# Substitutions in a minibinder against L-rhamnose mutarotase

The target is L-rhamnose mutarotase.

Target sequence: MKRFCLALDLRPDPLLQEQYVRYHQHVWPEVQQSLRDAGVQDMEIYKLGDRLFMIMDVSDDFTFERKARMDAGNPKVQEWEAMMGRFQNVSADDDPYSRWQSMDRVFQLDSQSD

Starting binder sequence: PTEKEVLLSLVFVERGEDSELYKRAQNAKNREELIEVFKELIKGLDPEQAAFAIDEVKEHNIDFQ

In silico complex, binder last:
């Protein structure tokens, strides 16, 4: 199992941010299934002000490239991602694969033991 | 937030700011025009998305019957 931590900012619009949070209380089943099919075993999204933080636990054979290819062939995921782009502080030229920015791990307690 | 602000946010999310429906919402002059925009928005949504939009206006104590 691998873990990724990613960041992304929402547009600083209180109504849009409230709607973003509400949409994630009932994520479309097709989107949830697409995540499982790509090898995502668990996912959490946290919000602090305008900033989102995502934790993904994925299978060992997961790659963002494979997920992007699968998403490109899935009309429901494409519809969801287009809608999510309207909440997010991203350029229209950014592809969905690159909107979330990977974070570097700067410390891990268990790697320091022994 | 106002009825117009809530409606504009919903149309923006579902159709985008370049859509004809968003421009109609921006240019609405009275409550009846806002209601017609909301009805058009709901008409184009599947049942789950329509329920979300209806609940969102209810969350803001808005009645667009």
């Amino acid at each position: 199992m691998k873990r990724f931590c990613l960041a992304l900012d929402l547009r600083p619009d209180p109504l849009l941010q409230e709607q973003y949070v509400r949409y994630h209380q009932h994520v479309w089943p097709e989107v949830q299934q697409s995540l499982r099919d790509a090898g995502v075993q668990d996912m959490e999204i946290y919000k602090l002000g305008d900033r989102l933080f995502m934790i993904m636990d994925v299978s060992d054979d997961f790659t963002f490239e494979r997920k992007a290819r699968m998403d490109a062939g899935n009309p429901k995921v494409q519809e969801w991602e287009a809608m999510m782009g309207r909440f997010q502080n991203v350029s229209a030229d950014d592809d969905p694969y690159s909107r979330w920015q990977s974070m570097d791990r700067v410390f891990q307690l268990d790697s320091q033991s022994d | 937030p106002t009825e117009k602000e809530v409606l504009l946010s919903l149309v923006f999310v579902e159709r985008g700011e370049d859509s004809e429906l968003y421009k109609r919402a921006q240019n609405a002059k009275n409550r009846e025009e806002l209601i017609e925009v909301f009805k058009e928005l709901i008409k184009g949504l599947d049942p789950e998305q329509a329920a979300f939009a209806i609940d969102e206006v209810k969350e803001h104590n808005i009645d667009f019957q």

Every structure and binding effect described here is predicted by computation rather than measured.

## 1. Val13Lys/Phe52Lys

With Val13Lys/Phe52Lys, the binder is expected to be far weaker than the starting design. Originally, Val13 in helix 1 rests against the target's Met83 and Phe87, while Phe52 in helix 4 lies against its Gln19, Arg22 and Tyr23. The variant cannot be placed on the target with confidence. Replacing hydrophobic side chains with charged ones probably disrupts this packing, although neither substitution can be blamed individually.

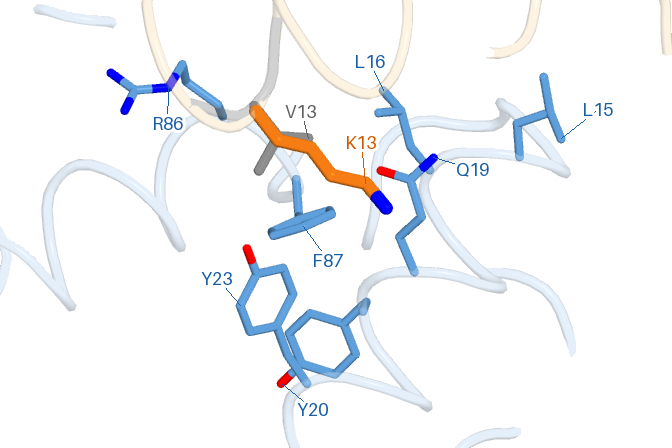
Val13Lys, with the variant overlaid on the earlier pose, shows the old side chain in gray, the new one in orange and target residues, including Tyr23, Arg86 and Phe87, in blue. These views use one predicted model apiece and draw its polar contacts as dashes; some don't hold up in repeat predictions, and the text doesn't count them.

## 2. Asn30Thr

Asn30Thr leaves predicted binding about the same. Neither side chain makes lasting contact with the target from this loop, so the loop probably contributes little here. Elsewhere, the binder's Glu59 loses its salt bridge to target Arg22 at no evident cost.

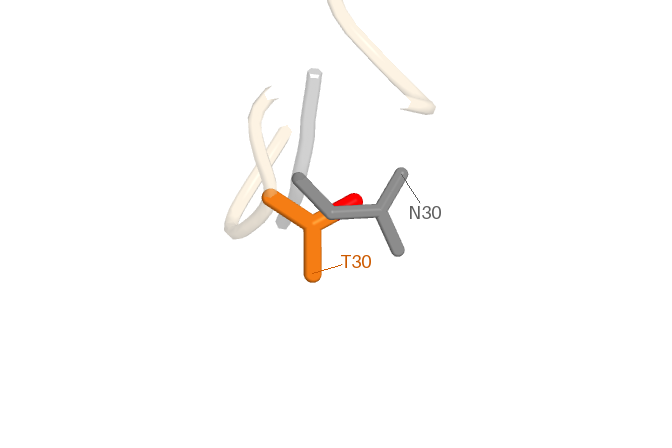
Asn30Thr is shown with no target residue near enough to draw.

## 3. Asp55His

Asp55His is computed to be neutral. Both side chains only graze target Arg22 from helix 4. New packing of the binder's Val6 on target Leu15, and of its Glu56 on Arg22, brings no clear benefit, and the starting design remains the best so far.

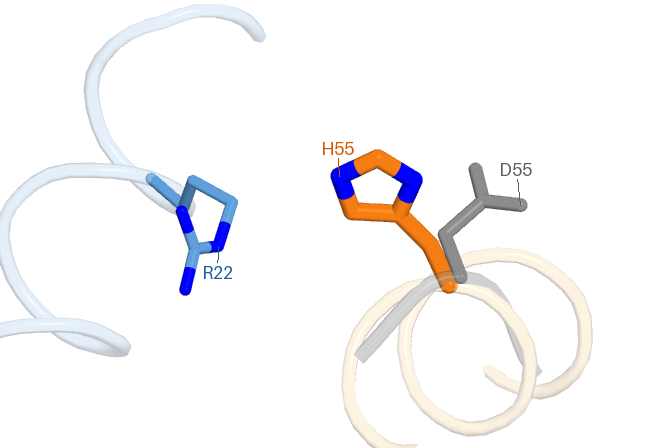
Asp55His is shown beside target Arg22.

## 4. Glu14Ala

Glu14Ala is predicted to strengthen binding and is carried forward. In helix 1, the glutamate hydrogen-bonds to target Tyr23 and has a backbone hydrogen bond with target Arg86. Alanine keeps only the latter. One possible explanation is that the bond to Tyr23 does not repay the cost of partly removing a charged carboxylate from water.

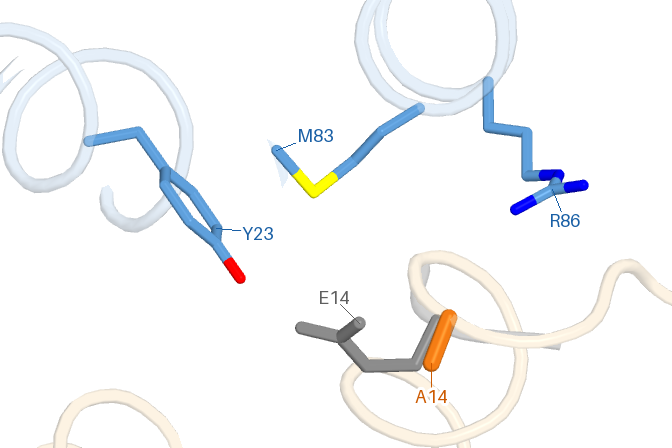
Glu14Ala is shown with target Tyr23, Met83 and Arg86.

## 5. Asp46Ser

Asp46Ser gives a better predicted binder and is also retained. The loop aspartate forms a salt bridge with target Lys76 but sits close to the negatively charged target Glu79. The neutral serine only brushes both. Relief of the repulsion may outweigh the loss of the salt bridge and of a hydrogen bond between the binder's His60 and target Glu18.

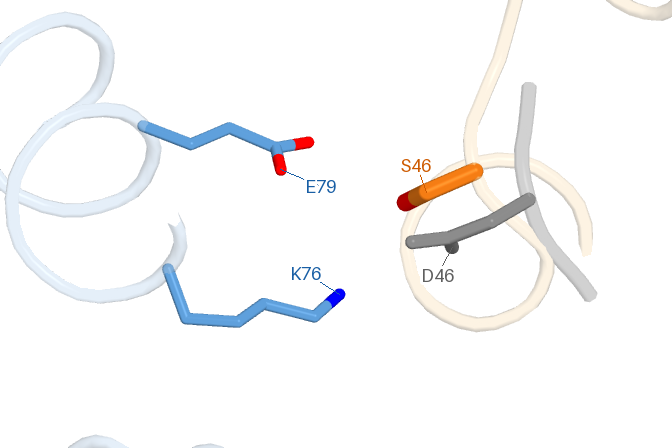
Asp46Ser is shown with target Lys76 and Glu79.

## 6. Phe52Tyr

Phe52Tyr scores below the best design so far in the prediction and is dropped. Tyrosine preserves the packing on target Arg22 and Tyr23 but trades Gln19 for His26, whose backbone it hydrogen-bonds. The binder's Glu48 loses its contacts with target Trp28 and Lys76, and its Glu59 approaches the like charge of target Glu18. Accommodating the hydroxyl may shift helix 4, at a cost that new contacts made by the binder's His60 do not recover.

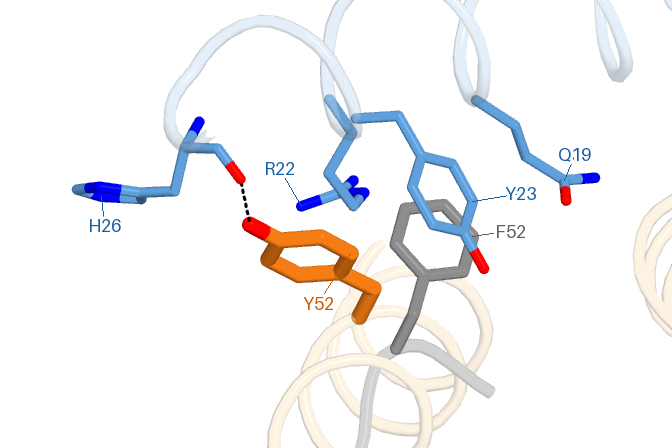
Phe52Tyr is shown with target Gln19, Arg22, Tyr23 and His26.

## 7. Glu56Phe/Glu59His

Together, Glu56Phe/Glu59His are computed to be favorable, and both are kept. In helix 4, Glu56 forms a salt bridge with target Arg22 and a hydrogen bond with Gln19, but lies near the target's Glu18. Phenylalanine instead packs against all three and Leu15. His59 rests on Arg22, which the glutamate hardly reached. The binder also gains a backbone hydrogen bond from Ser9 to target Gln19 and recovers the bond from His60 to Glu18.

The aliphatic parts of polar side chains can support an aromatic ring, so broader packing and less repulsion plausibly explain the gain. The design does not separate the two contributions.

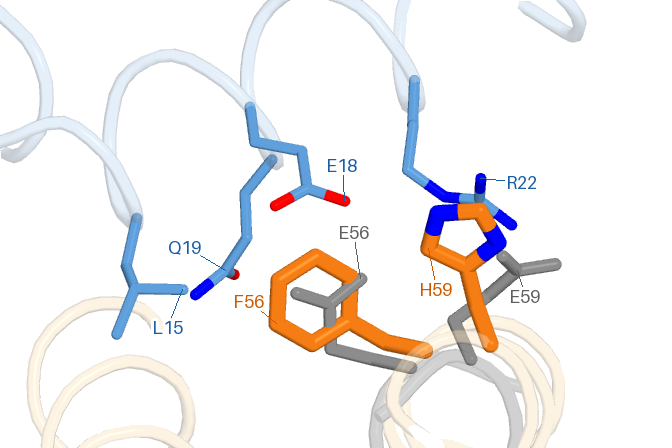
Glu56Phe/Glu59His is shown with target Leu15, Glu18, Gln19 and Arg22.

## 8. Ala14Gln

Ala14Gln makes little predicted difference, so alanine stays. Glutamine restores the hydrogen bond to target Tyr23 and preserves the backbone bond with Arg86. Because it resembles glutamate in size yet performs like alanine, the original residue's drawback was probably its charge.

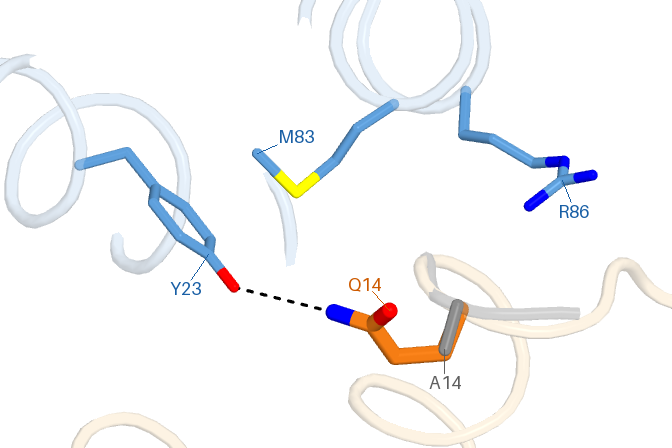
Ala14Gln is shown with target Tyr23, Met83 and Arg86.

## 9. Leu10Lys

Leu10Lys is predicted to weaken binding greatly and is discarded. The leucine in helix 1 scarcely meets target Gln19, whereas lysine packs against it and forms a hydrogen bond. However, the binder's Ser9 loses its backbone bond to Gln19, and its Phe12 loses contact with target Arg11. Lysine may disturb the seating of helix 1, though the contacts alone do not explain so large an effect.

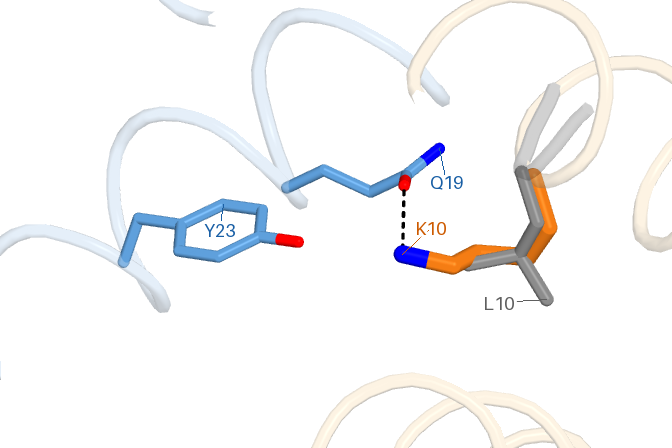
Leu10Lys is shown with target Gln19 and Tyr23.

## 10. Val6Phe

In the prediction, Val6Phe scores level with the best design so far. Either side chain in helix 1 packs on target Leu15. With the larger ring present, the binder's Phe56 no longer reaches Leu15 and its Ser9 loses the backbone bond to target Gln19, which may cancel any benefit of added bulk.

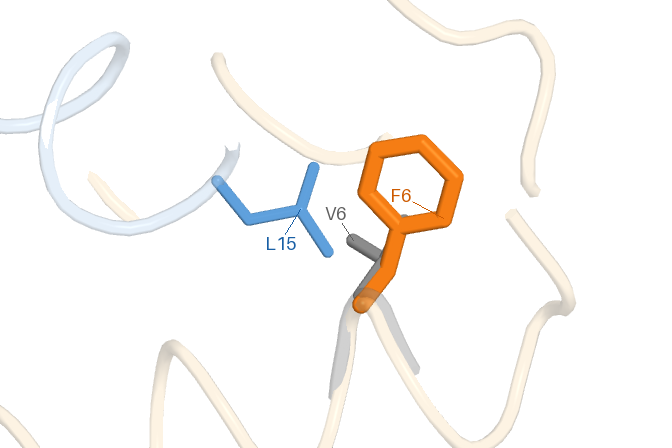
Val6Phe is shown against target Leu15.

## 11. Gln49Pro

The Gln49Pro design is expected to be a stronger binder and becomes the best so far. Glutamine packs on target Trp28 and Met83, while proline touches only Trp28, so the gain is not explained by additional contacts. Proline is often well suited to the first turn of a helix, and here it may stiffen the start of helix 4 while presenting a compact, nonpolar surface to the tryptophan.

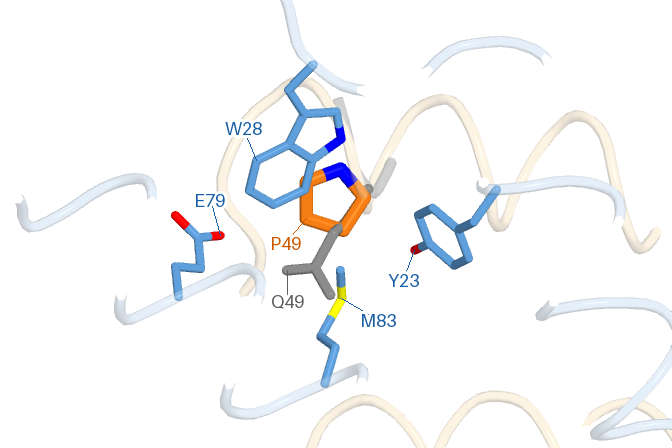
Gln49Pro is shown with target Tyr23, Trp28, Glu79 and Met83.

## 12. Ser9Asn/Val13Pro

Ser9Asn/Val13Pro yields a poorer predicted binder, and neither substitution is kept. Asn9 adds packing on target Leu16 but lacks serine's side-chain hydrogen bond to Gln19. Pro13 retains target Phe87 and the backbone bond with Arg86, exchanging Met83 for Leu16. The binder's Val6 also loses contact with target Leu15. A proline this far into helix 1 could distort it, but its effect cannot be separated from that of the asparagine.

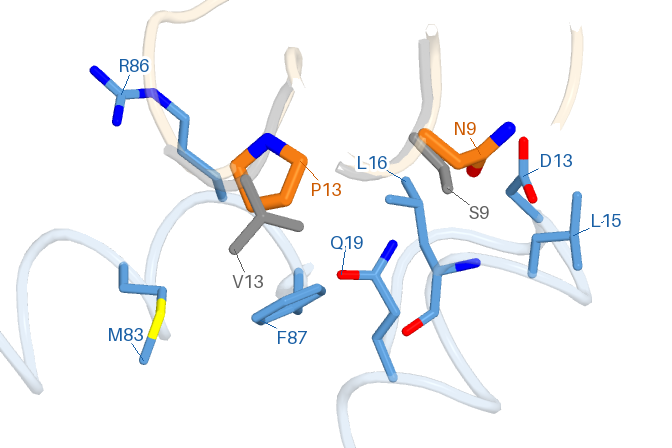
Ser9Asn/Val13Pro is shown with target residues including Leu16, Gln19, Met83 and Phe87.

## 13. Glu48Gln/His59Phe

Glu48Gln/His59Phe has no clear effect on predicted binding. In helix 4, Glu48 packs on target Trp28 and pairs with Lys76, but lies near the like-charged Glu30. Glutamine keeps the packing and hydrogen-bonds to both charged residues, so lost attraction may balance relieved repulsion. Phe59 rests on target Arg22 as histidine does.

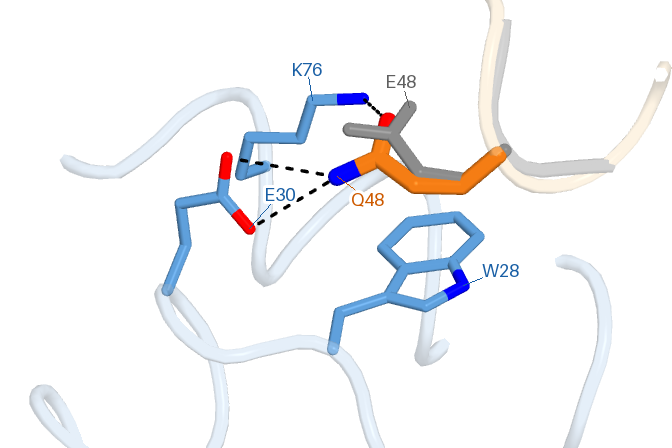
Glu48Gln is shown with target Trp28, Glu30 and Lys76.

## 14. Glu5Gln/Ser9His

With Glu5Gln/Ser9His, computed binding is essentially unchanged. Binder position 5 stays at the margin of target Leu15. His9 gives up the side-chain bond to target Gln19 but gains a hydrogen bond to Asp13 and packing on Leu16, while the binder's Val6 leaves Leu15. This apparently even exchange suggests that serine's bond to Gln19 is replaceable.

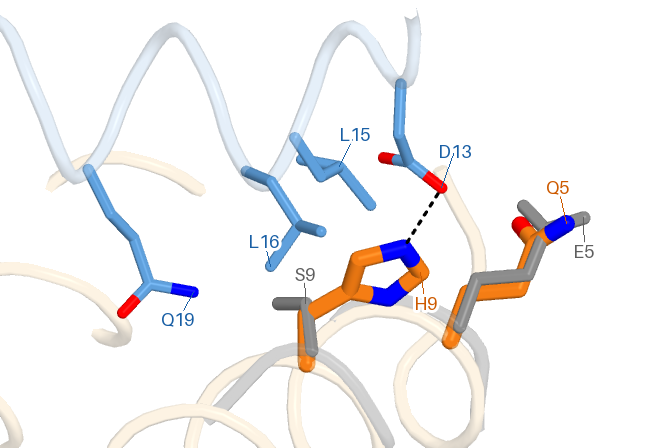
Glu5Gln/Ser9His is shown with target Asp13, Leu15, Leu16 and Gln19.

## 15. His59Asn

His59Asn is predicted neither to strengthen nor to weaken binding. Asparagine packs on target Arg22 just as histidine does, which suggests that this helix 4 position does not need an aromatic ring.

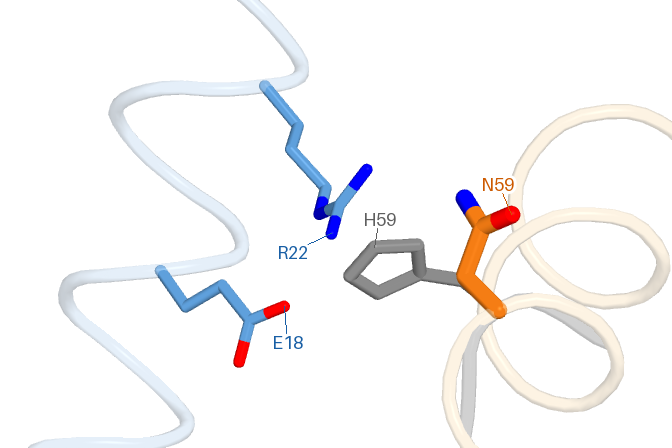
His59Asn is shown with target Glu18 and Arg22.

## 16. Val13Ala/Arg15Phe

Val13Ala/Arg15Phe gives a comparable predicted binder. Ala13 loses target Met83 but keeps Phe87 and the backbone bond with Arg86. Binder position 15 remains only just in reach of Arg86. New hydrogen bonds, a backbone bond from the binder's Phe12 to Arg86 and another from its His59 to target Arg22, may offset the reduced packing.

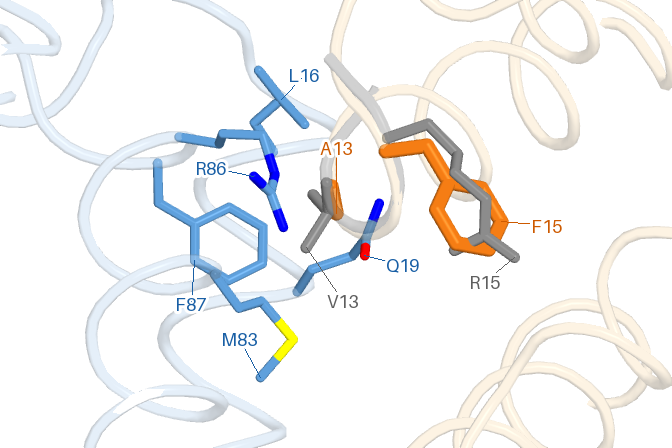
Val13Ala/Arg15Phe is shown with target residues including Met83, Arg86 and Phe87.

## 17. Arg15Met/His59Phe

Arg15Met/His59Phe is computed to be neutral as well. Methionine, like arginine, makes only glancing contact with target Arg86, and Phe59 preserves the packing on target Arg22. The binder's Val13 additionally reaches target Gln19. Both substituted positions appear tolerant of quite different chemistry.

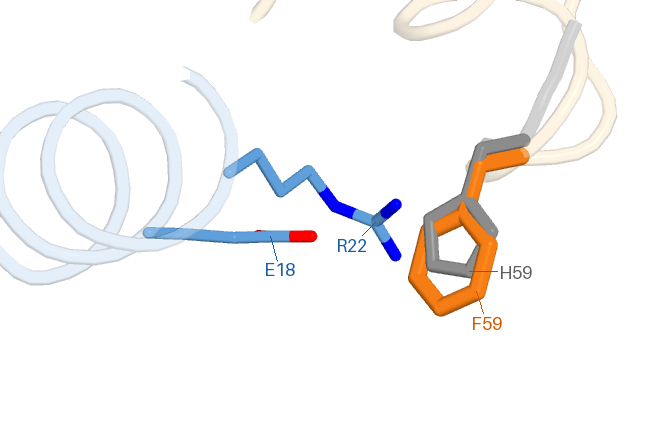
His59Phe is shown with target Glu18 and Arg22.

## 18. Phe12Trp

For Phe12Trp, predicted binding matches that of the best design so far. Both rings pack from helix 1 against target Arg11, Leu16 and Arg86, and tryptophan adds a hydrogen bond to the Arg86 backbone. That bond may merely replace one to water, and phenylalanine is retained.

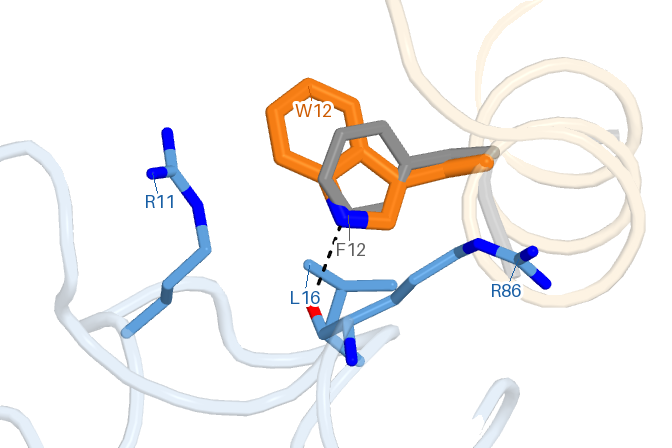
Phe12Trp is shown with target Arg11, Leu16 and Arg86.

## 19. Pro49Tyr

Pro49Tyr is computed to be strongly unfavorable and is not adopted. Tyrosine keeps the packing on target Trp28, adds a hydrogen bond to it and reaches Tyr23, while the binder's Ser46 loses a hydrogen bond to target Glu79. The contacts do not account for the size of the decline. The bulky ring may crowd the site, and any stiffening provided by proline is lost.

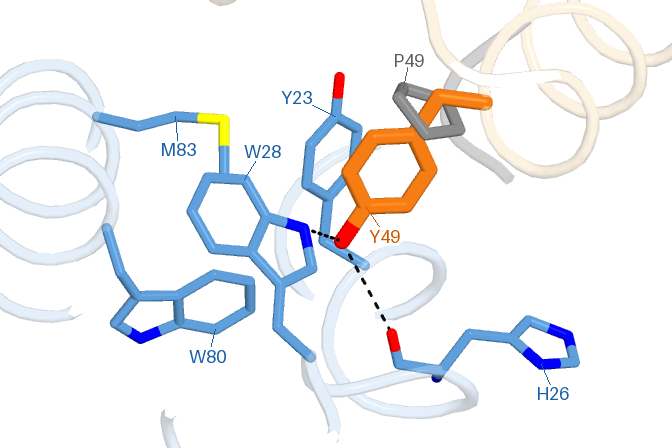
Pro49Tyr, with the old binder overlaid on the new pose, is shown with target residues including Tyr23, Trp28 and Met83.

## The best design and what the target favors

The best design overall is design 11, which carries Glu14Ala/Asp46Ser/Gln49Pro/Glu56Phe/Glu59His. It is expected to be a far stronger binder than the starting design, and its interface is modelled with confidence.

Final binder sequence: PTEKEVLLSLVFVARGEDSELYKRAQNAKNREELIEVFKELIKGLSPEPAAFAIDFVKHHNIDFQ

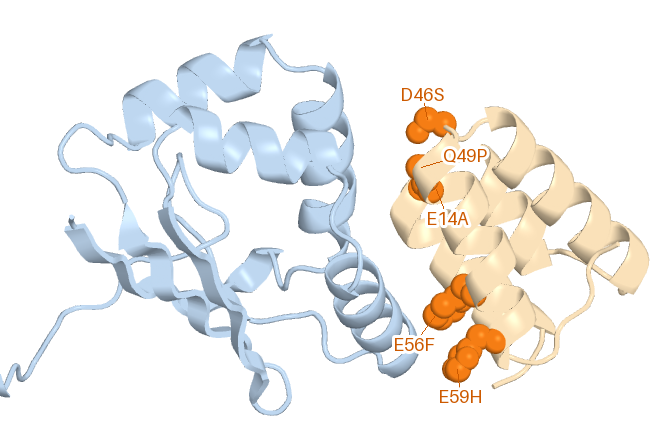
The whole final complex shows the target in pale blue, the binder in pale orange and the side chains that differ from the start as orange spheres.

The predictions favor a largely uncharged binding face built from helices 1 and 4. In helix 1, Val6 and Ser9 cover target Leu15, an aromatic residue at position 12 lies against target Arg11, Leu16 and Arg86, and a small nonpolar residue at 13 meets target Phe87. Positions 13 and 14 make backbone hydrogen bonds with Arg86, and 14 does better with alanine or glutamine than with glutamate.

In helix 4, the predictions favor proline at 49 against target Trp28, and phenylalanines at 52 and 56 across the surface around target Gln19 and Arg22. Position 59 accepts histidine, asparagine or phenylalanine. Neutral residues are preferred at 46 and, as part of a paired substitution, at 56, where the original acids form salt bridges but also approach target Glu79 and Glu18, respectively.

The substitutions to avoid, according to the predictions, are lysine at 10, lysines at 13 and 52 together, tyrosine at 49 or 52, and asparagine at 9 combined with proline at 13. Several of these add a hydrogen bond and still weaken predicted binding, so the target appears to reward close packing and the removal of poorly placed charge more than additional polar contacts.